Client: The site on this WYL domain-containing protein from Actinomycetes mixes leucines, valines and alanines with positively charged side chains. How does an 89-residue helical minibinder cover the greasy parts while accommodating the charges?

The target sequence is: MRALAKLEQVLPARLRPRVGALHAATLSLPGAGPTVDAEVLTTIAAACRDHERLRFGYGDRDGTRTQRSVEPLRLVHTGRRWYLVAFDLDRAGWRTFRVDRIAEVPVTSFRFTPREPPAEDLAAYVSRQISTAPYPHQFVLRVAAPAEVLARRIPPTSGVVEAVDEHSCRVRTGANTLDTVPYYLAQWGFDFVIEEAPPGLVERLREVADRFARAVG

The starting binder is: STEEEIDDLLEQLIDKNMELQAGVDKGDKRMAAKAERDFNRILSRLNRVRKKAAAEGPASGVSPEFMAMAQSVLGRILYIFVQIKQSMQ

A model of the two together, with the target as the first chain:
């Protein structure tokens, strides 16, 4: 593919590590993140730059669809997903929207005067917002690795990591589905013990372990 | 061929990202605005070609491997586009 070769030739050096990470994540993990409509993304980027209000239909985490009117601030990519930081005009507060949950992006004619951002470092802000957001399946692990080692191995949005001692840590994390949990925990590469589990997690882990045990005879 | 058309459109999107970046670097708002309009026009055409190929399935002549690579390249093009847009002021 000529486009791939061209992209590698013209890619700014400062972006190469992040663009490389996007490529690897796409190729190595089936379903590595929801696909985002390209026109939704470019429309939001333009509205952020031009300070134009947006109205869109949004799928909340519980499946409810609502209309949102917002002042868009900035798009943030967090390894797997795009997020929009925007001020929700109907709820009078800052929200961090998953871009993959936006059904359509109408651009209104109304410009707005930008308000003070919710934080100076929006990447860190988004990381905190989504790390503390409730998942339907939450669990706590005791991991046989120092906290700083684990924190370097996993994305900041994967969970809250707390040291227990110099050789172990505790991770509070969550997932939207249990189906993929065993595989991404295995990718961490450390031994762990379940301290808190939702229904079905232990059975799912046993099912996957039995499958691997059968593969090796 | 449809694979060649997709490849050409992806190359054109890369060119428009470079033109957009050049306009930003020079403080040339007219150049940047034109590059963005051209990017969006080419993107719309690429989306139509990709949708048609998906609807035709194997008859399109586009292999699943090519389509997956094209989607990966497009994702990187879009990431770069957003970074350029958000570096503007």
């Amino acid at each position: 593919m000529r486009a791939l070769a061209k992209l590698e030739q013209v890619l700014p050096a400062r972006l190469r590590p992040r663009v490389g990470a996007l490529h690897a994540a796409t190729l190595s993990l089936p379903g590595a993140g929801p696909t985002v409509d390209a026109e939704v993304l470019t429309t939001i980027a333009a509205a952020c730059r031009d300070h134009e209000r947006l109205r869109f239909g949004y799928g909340d985490r519980d499946g409810t669809r609502t209309q949102r009117s917002v002042e868009p601030l900035r798009l943030v990519h967090t390894g797997r997903r795009w997020y929009l930081v925007a001020f929700d005009l109907d709820r009078a507060g800052w929200r961090t929207f998953r871009v993959d949950r936006i059904a359509e992006v109408p651009v209104t004619s109304f410009r707005f005067t930008p308000r003070e951002p919710p934080a100076e470092d929006l990447a860190a802000y988004v990381s905190r917002q989504i790390s503390t957001a409730p998942y339907p399946h939450q669990f706590v692990l005791r991991v046989a690795a120092p906290a700083e080692v684990l924190a370097r191995r996993i994305p900041p949005t994967s969970g809250v990591v707390e040291a227990v001692d110099e050789h172990s840590c505790r991770v509070r994390t969550g997932a939207n589905t249990l189906d993929t949990v065993p595989y991404y925990l295995a990718q961490w590469g450390f031994d762990f013990v379940i301290e808190e589990a939702p229904p079905g997690l232990v059975e799912r882990l046993r099912e996957v372990a039995d499958r691997f045990a059968r593969a090796v005879g | 061929s449809t694979e060649e058309e997709i490849d050409d459109l992806l190359e054109q999107l890369i060119d428009k990202n470079m033109e957009l970046q050049a306009g930003v670097d020079k403080g040339d708002k007219r150049m940047a605005a034109k590059a963005e309009r051209d990017f969006n026009r080419i993107l719309s055409r690429l989306n139509r070609v990709r949708k048609k190929a998906a609807a035709e399935g194997p008859a399109s002549g586009v292999s699943p491997e090519f389509m997956a690579m094209a989607q990966s390249v497009l994702g990187r093009i879009l990431y770069i586009f957003v970074q350029i847009k958000q570096s503007m002021q």

Consultant: Its first helix meets the target's N-terminal helix, its third runs across the nonpolar surface, and its second touches the edge. All structures and binding effects here are computed from modelled interfaces, not measured.

Client: Does the binder mutant with I14G and V82A retain, exceed or fall short of the starting design's binding?

Consultant: It is predicted to fall far short. Originally, I14 rests against target A3, K6 and L7, and V82 against target L41, L75 and W82. The mutant has no reliable bound arrangement. Both substitutions remove nonpolar bulk, and glycine can loosen a helix, but their effects cannot be separated.

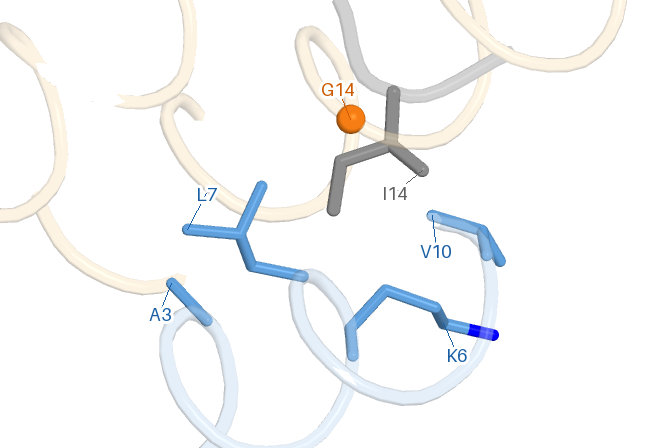
I14G beside target A3, K6, L7 and V10, with the old side chain gray, the new one orange and target residues blue. Throughout, dashed lines are the polar contacts of just the one model drawn; the discussion ignores those that don't recur across predictions.

Client: What is the binding consequence of M69L with V73L?

Consultant: Essentially unaltered predicted binding. Position 69 keeps touching target M1, while 73 shifts from target M1 and L4 to A3, L4 and L7. Binder L10 loses target A3. This looks like an even exchange of nonpolar contacts, so the starting design remains the current lead.

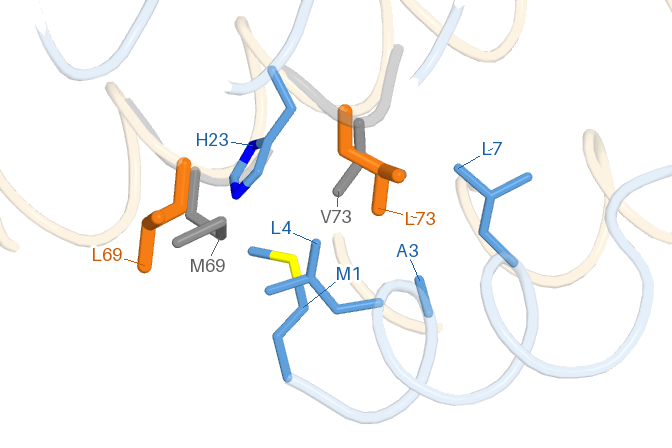
V73L and M69L with target M1, A3, L4, L7 and H23.

Client: What change is expected from M88Q?

Consultant: None. Near the end of the third helix, methionine lies against target R49 and hydrogen bonds to it through the backbone. Glutamine also touches and hydrogen bonds to R49, apparently an equivalent arrangement.

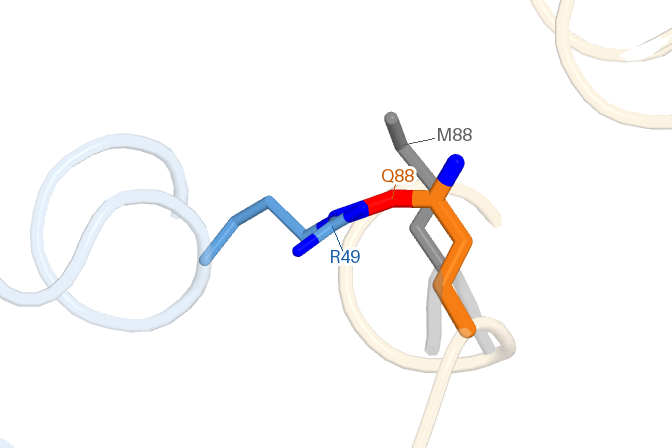
M88Q next to target R49.

Client: How does R76H with Y79E compare with the current lead?

Consultant: Its predicted binding falls far short. Binder R76 lies along target L7, V19 and H23, hydrogen bonding to the histidine, and Y79 sits among target R18, V19, L22, H77 and W82. The mutant cannot be placed confidently. A charged glutamate may suit that partly greasy pocket poorly, though either substitution could be responsible.

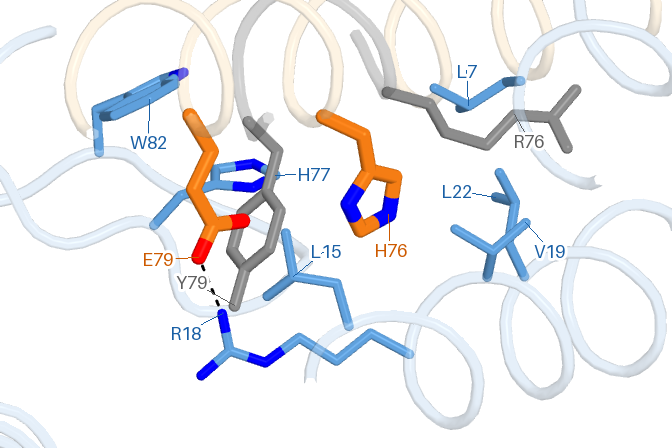
R76H and Y79E amid target L7, R18, V19, L22, H77 and W82.

Client: What follows from combining M18Q and M88Q?

Consultant: Enhanced predicted binding, and this mutant becomes the current lead. Q18, in the first helix, touches target V10 as methionine did. Q88 stays against target R49, here without a hydrogen bond. Since M88Q alone was neutral, the gain seems to come from M18Q or the pairing, but the contacts do not explain it.

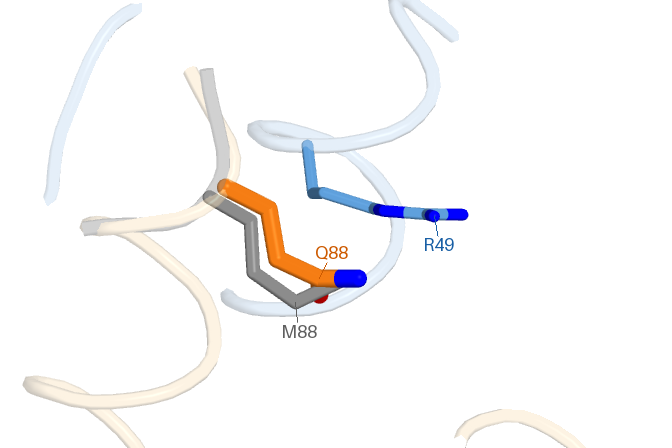
M88Q alongside target R49.

Client: Your verdict on A70S with V82A?

Consultant: Decline, and the predicted drop is large. In the current lead, A70 only grazes target M1, while V82 sits against target L75 and W82. No dependable pose emerges for the mutant. V82A now appears in two severe losses, suggesting that valine's bulk matters, although it is never changed alone.

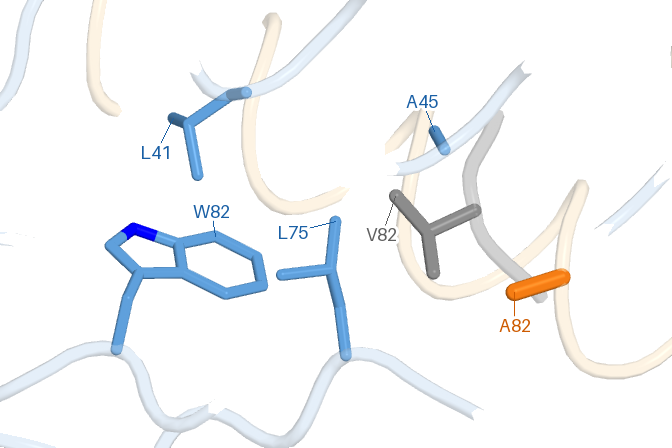
V82A facing target L41, A45, L75 and W82.

Client: Does G75A match the current lead, surpass it or fall short?

Consultant: It falls short in the prediction. This third-helix glycine just brushes target L22, and alanine has no persistent target contact. Alanine usually favors helices, so perhaps its methyl group disturbs the local fit. The contacts leave the cause unclear.

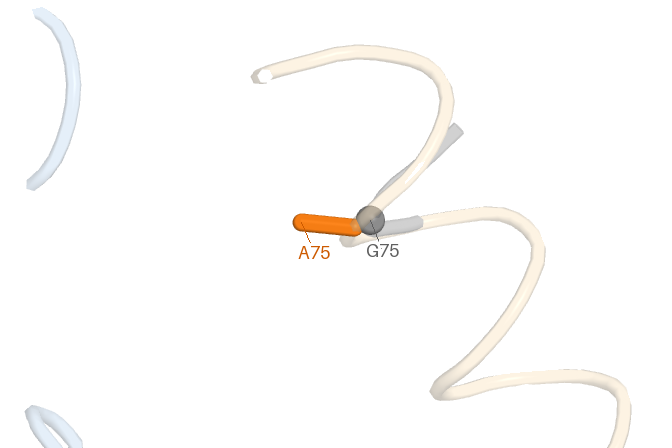
G75A, with no target residue close enough to be drawn.

Client: Can you summarise the effect of E11Y with N40P?

Consultant: Reduced predicted binding. Tyrosine keeps E11's contacts with target R2, A3 and K6 but loses the salt bridge to R2. Position 40 gives up a faint contact with target T42, and proline may distort the second helix. Binder Q18 gains a hydrogen bond to target K6, while K85 loses target A45. Lost charge pairing and helix strain are both plausible causes.

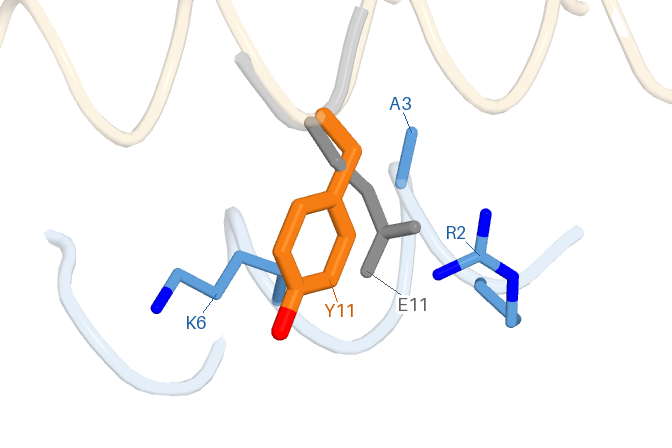
E11Y against target R2, A3 and K6.

Client: And a word for I14Y with N40S?

Consultant: Decline, by prediction. Tyrosine touches target K6 and L7 and hydrogen bonds to the K6 backbone, but loses A3. Binder D7, L10 and E11 also lose contacts with target A3, though E11 gains a salt bridge to target K6. The ring may be displacing the first helix. However, S40 also loses the light touch on target T42, so blame remains uncertain.

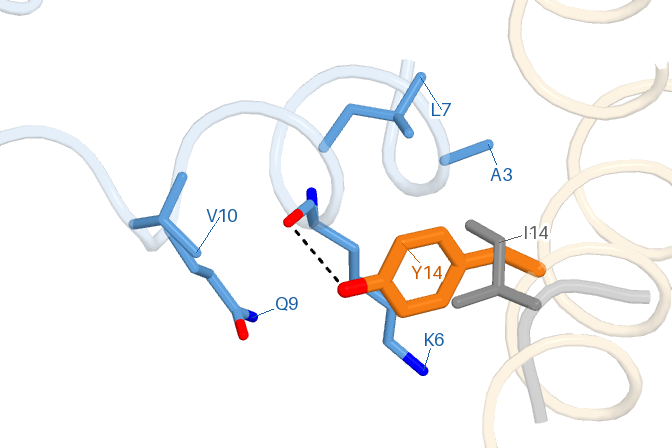
I14Y near target A3, K6, L7, Q9 and V10.

Client: Where does L43D with F66T stand against the current lead?

Consultant: Far short of it in predicted binding. Like leucine, D43 touches target A38, and it adds a hydrogen bond to that backbone, but its charge sits near target D37. T66 scarcely reaches target M1, which phenylalanine covered. Elsewhere, binder L10 gains target M1 and F39 gains target A38, while K85 loses target R49. Repulsion and lost nonpolar cover could both contribute.

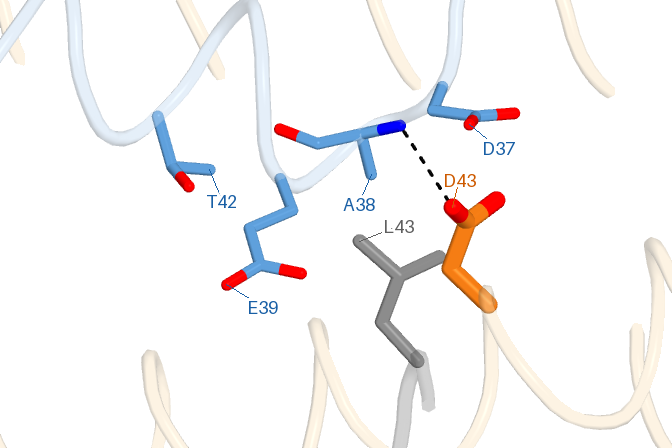
L43D beside target D37, A38, E39 and T42.

Client: What does Y79I mean for binding?

Consultant: Reduced binding is expected. Isoleucine keeps target H77 and W82 but loses R18, V19 and L22, despite a new salt bridge elsewhere between binder E36 and target R49. Being nonpolar seems insufficient here: tyrosine's ring probably supplies the reach to span the pocket, which glutamate would also lack.

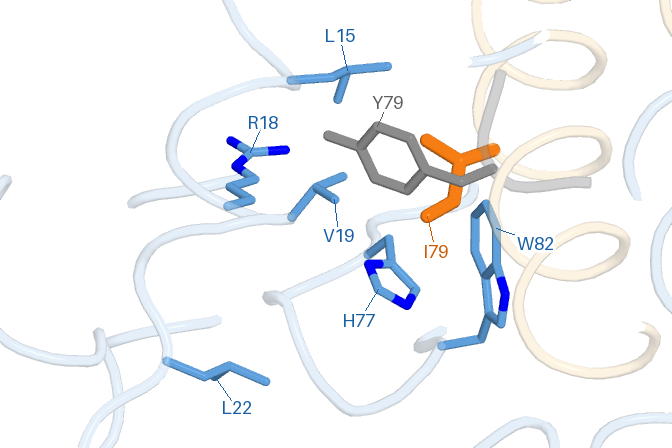
Y79I among target L15, R18, V19, L22, H77 and W82.

Client: How would you describe K85I?

Consultant: Improvement, predicted to be large, making this the current lead. Both side chains lie against target A45 and R49, but isoleucine offers a nonpolar surface without putting a positive charge beside the arginine, a likely reason for the gain. Binder E36 forms a salt bridge with target R49, and Q89 gains target C48. That bridge also appeared with Y79I, so it hardly guarantees a gain.

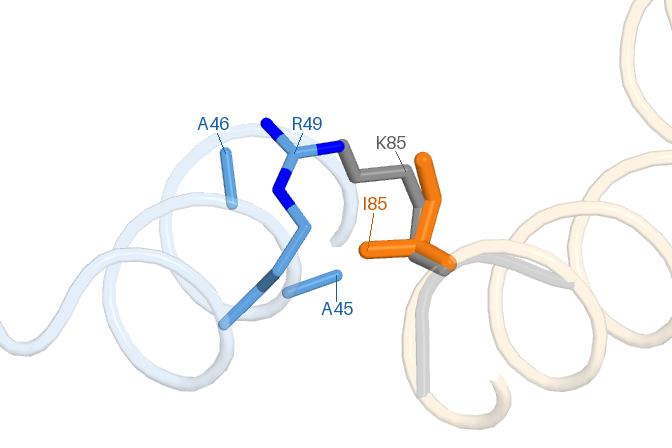
K85I with target A45, A46 and R49.

Client: Does D7E with A70E retain, exceed or fall short of the current lead's binding?

Consultant: It is predicted to retain it. E7 keeps aspartate's contacts with target M1 and R2 and its hydrogen bonds to the R2 and A3 backbone, but not the salt bridge. E70, like alanine, skims target M1. Binder E11 loses packing against target R2, while V73 gains target A3. The salt bridge from position 7 looks dispensable here.

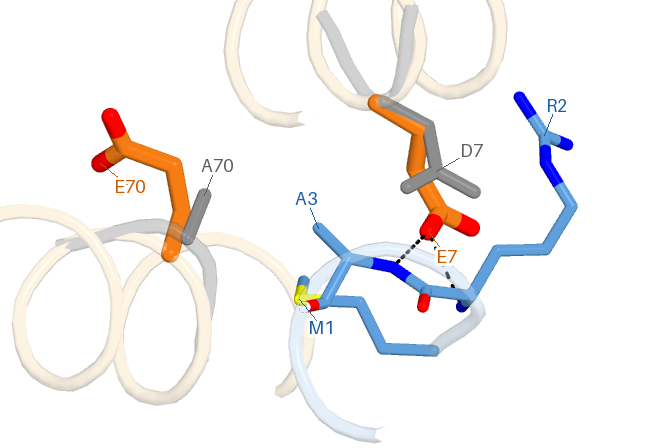
D7E and A70E near target M1, R2 and A3.

Client: What is the consequence of R30K with M69T?

Consultant: Unaltered binding, as modelled. Neither side chain at position 30 consistently meets the target. Threonine keeps methionine's contact with target M1, and binder V73 picks up target A3. Position 69 appears tolerant, having accepted leucine too.

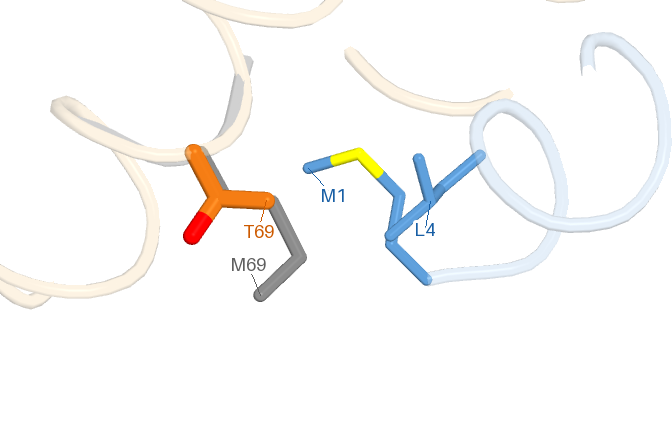
M69T beside target M1 and L4.

Client: What difference does S72H make?

Consultant: None is predicted. Serine lightly touches target H23 and T26, whereas histidine settles against T26. Firmer contact at this apparently peripheral spot brings no evident benefit.

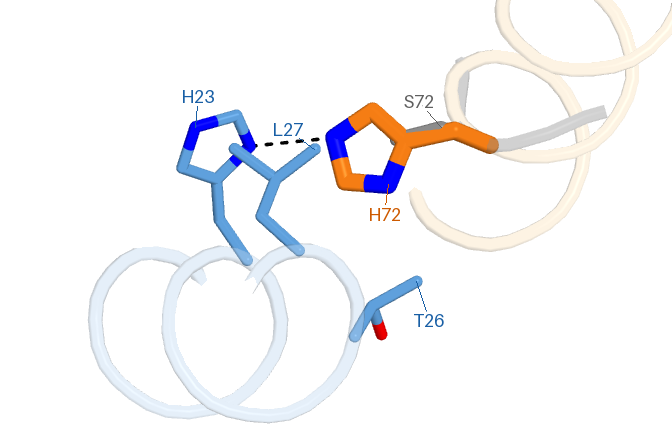
S72H near target H23, T26 and L27.

Client: How does R76G measure against the current lead?

Consultant: It retains the predicted binding. Arginine's packing against target L7, V19, L22 and H23 disappears, along with its hydrogen bond, leaving only glancing contact with target L7 and L29. Binder V73 gains target A3. The contacts do not explain this tolerance, but it casts more suspicion on Y79E in the earlier pair with R76H.

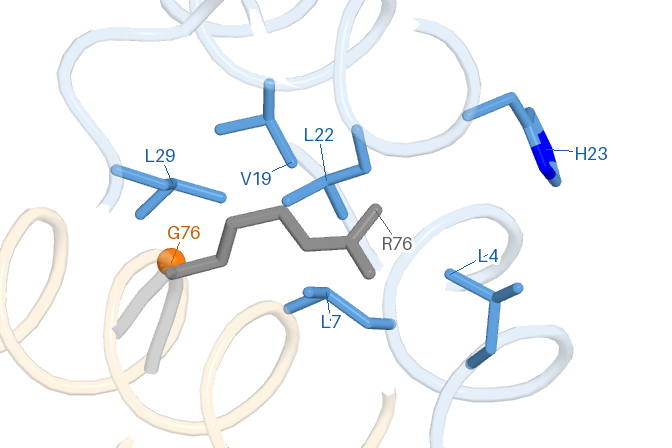
R76G with target L4, L7, V19, L22, H23 and L29.

Client: How would you sum up Q18K with R76I?

Consultant: Predicted binding is about unaltered. K18 loses glutamine's contact with target V10. I76 keeps target L7, V19 and L22 but not H23, and binder Y79 loses target V19. Again the hydrogen bond to H23 seems optional, although opposing effects of the two substitutions could cancel.

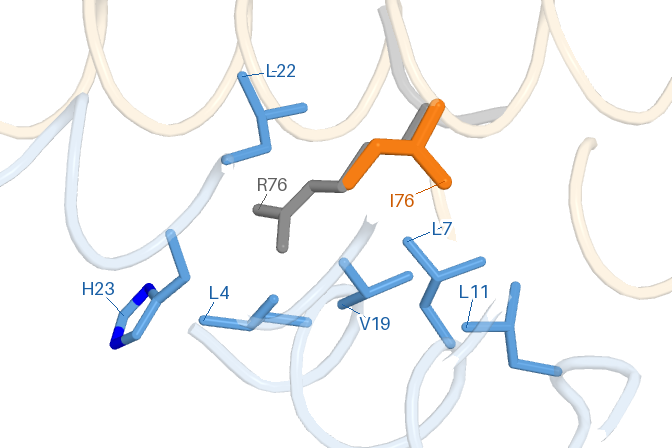
R76I among target L4, L7, L11, V19, L22 and H23.

Client: What is your word for Q86T?

Consultant: Decline, according to the prediction. Glutamine lies against target R74 and L75 on a strand, hydrogen bonding to the L75 backbone. Threonine hardly reaches R74. Binder Q88 and Q89 also lose hydrogen bonds, to target R49 and the L73 backbone respectively. Glutamine's length probably helps secure this whole end of the binder.

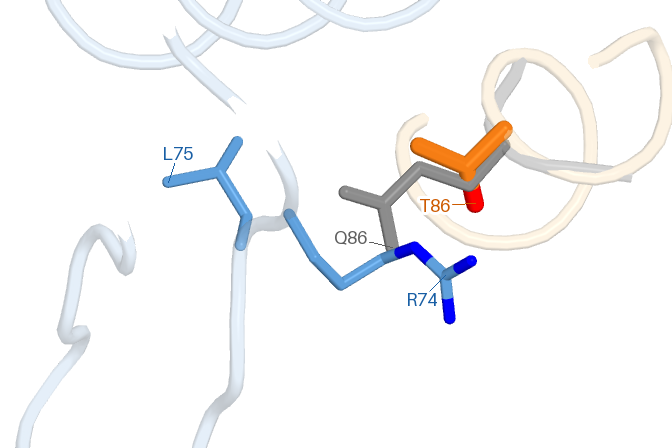
Q86T beside target R74 and L75.

Client: Which design comes out best overall?

Consultant: The one carrying M18Q, K85I and M88Q. It has a confidently modelled interface and is predicted to bind far better than the start.

Its sequence is: STEEEIDDLLEQLIDKNQELQAGVDKGDKRMAAKAERDFNRILSRLNRVRKKAAAEGPASGVSPEFMAMAQSVLGRILYIFVQIIQSQQ

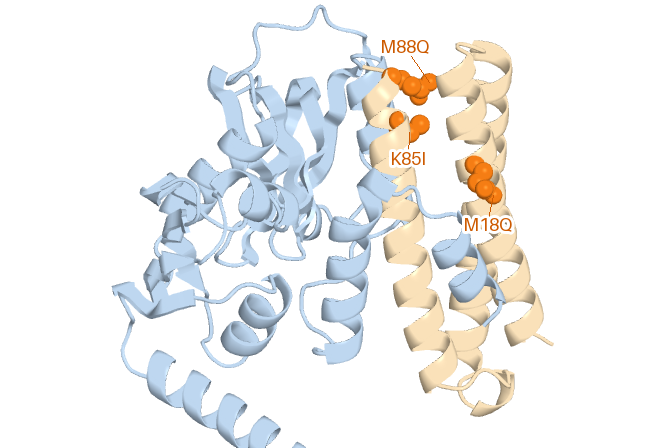
The whole final complex, with the target pale blue, the binder pale orange and side chains that differ from the start as orange spheres.

Client: So what does this target want from a binder?

Consultant: The predictions favor a third helix with a broad aromatic at 79 spanning target L22, H77 and W82, nonpolar isoleucine at 85 beside target A45 and R49, and a long polar glutamine at 86 reaching the target L75 backbone. They also prefer glycine to alanine at 75.

With less certainty, because the evidence comes from paired substitutions, they favor branched nonpolar residues at binder 14, 43 and 82, phenylalanine at 66, glutamate at 11 near target R2, and glutamine over methionine at 18. Binder positions 69, 72 and 76 allow more latitude. The changes to avoid appear to be shrinking the nonpolar anchors, putting proline in the second helix, and placing like charges beside target R49 or D37.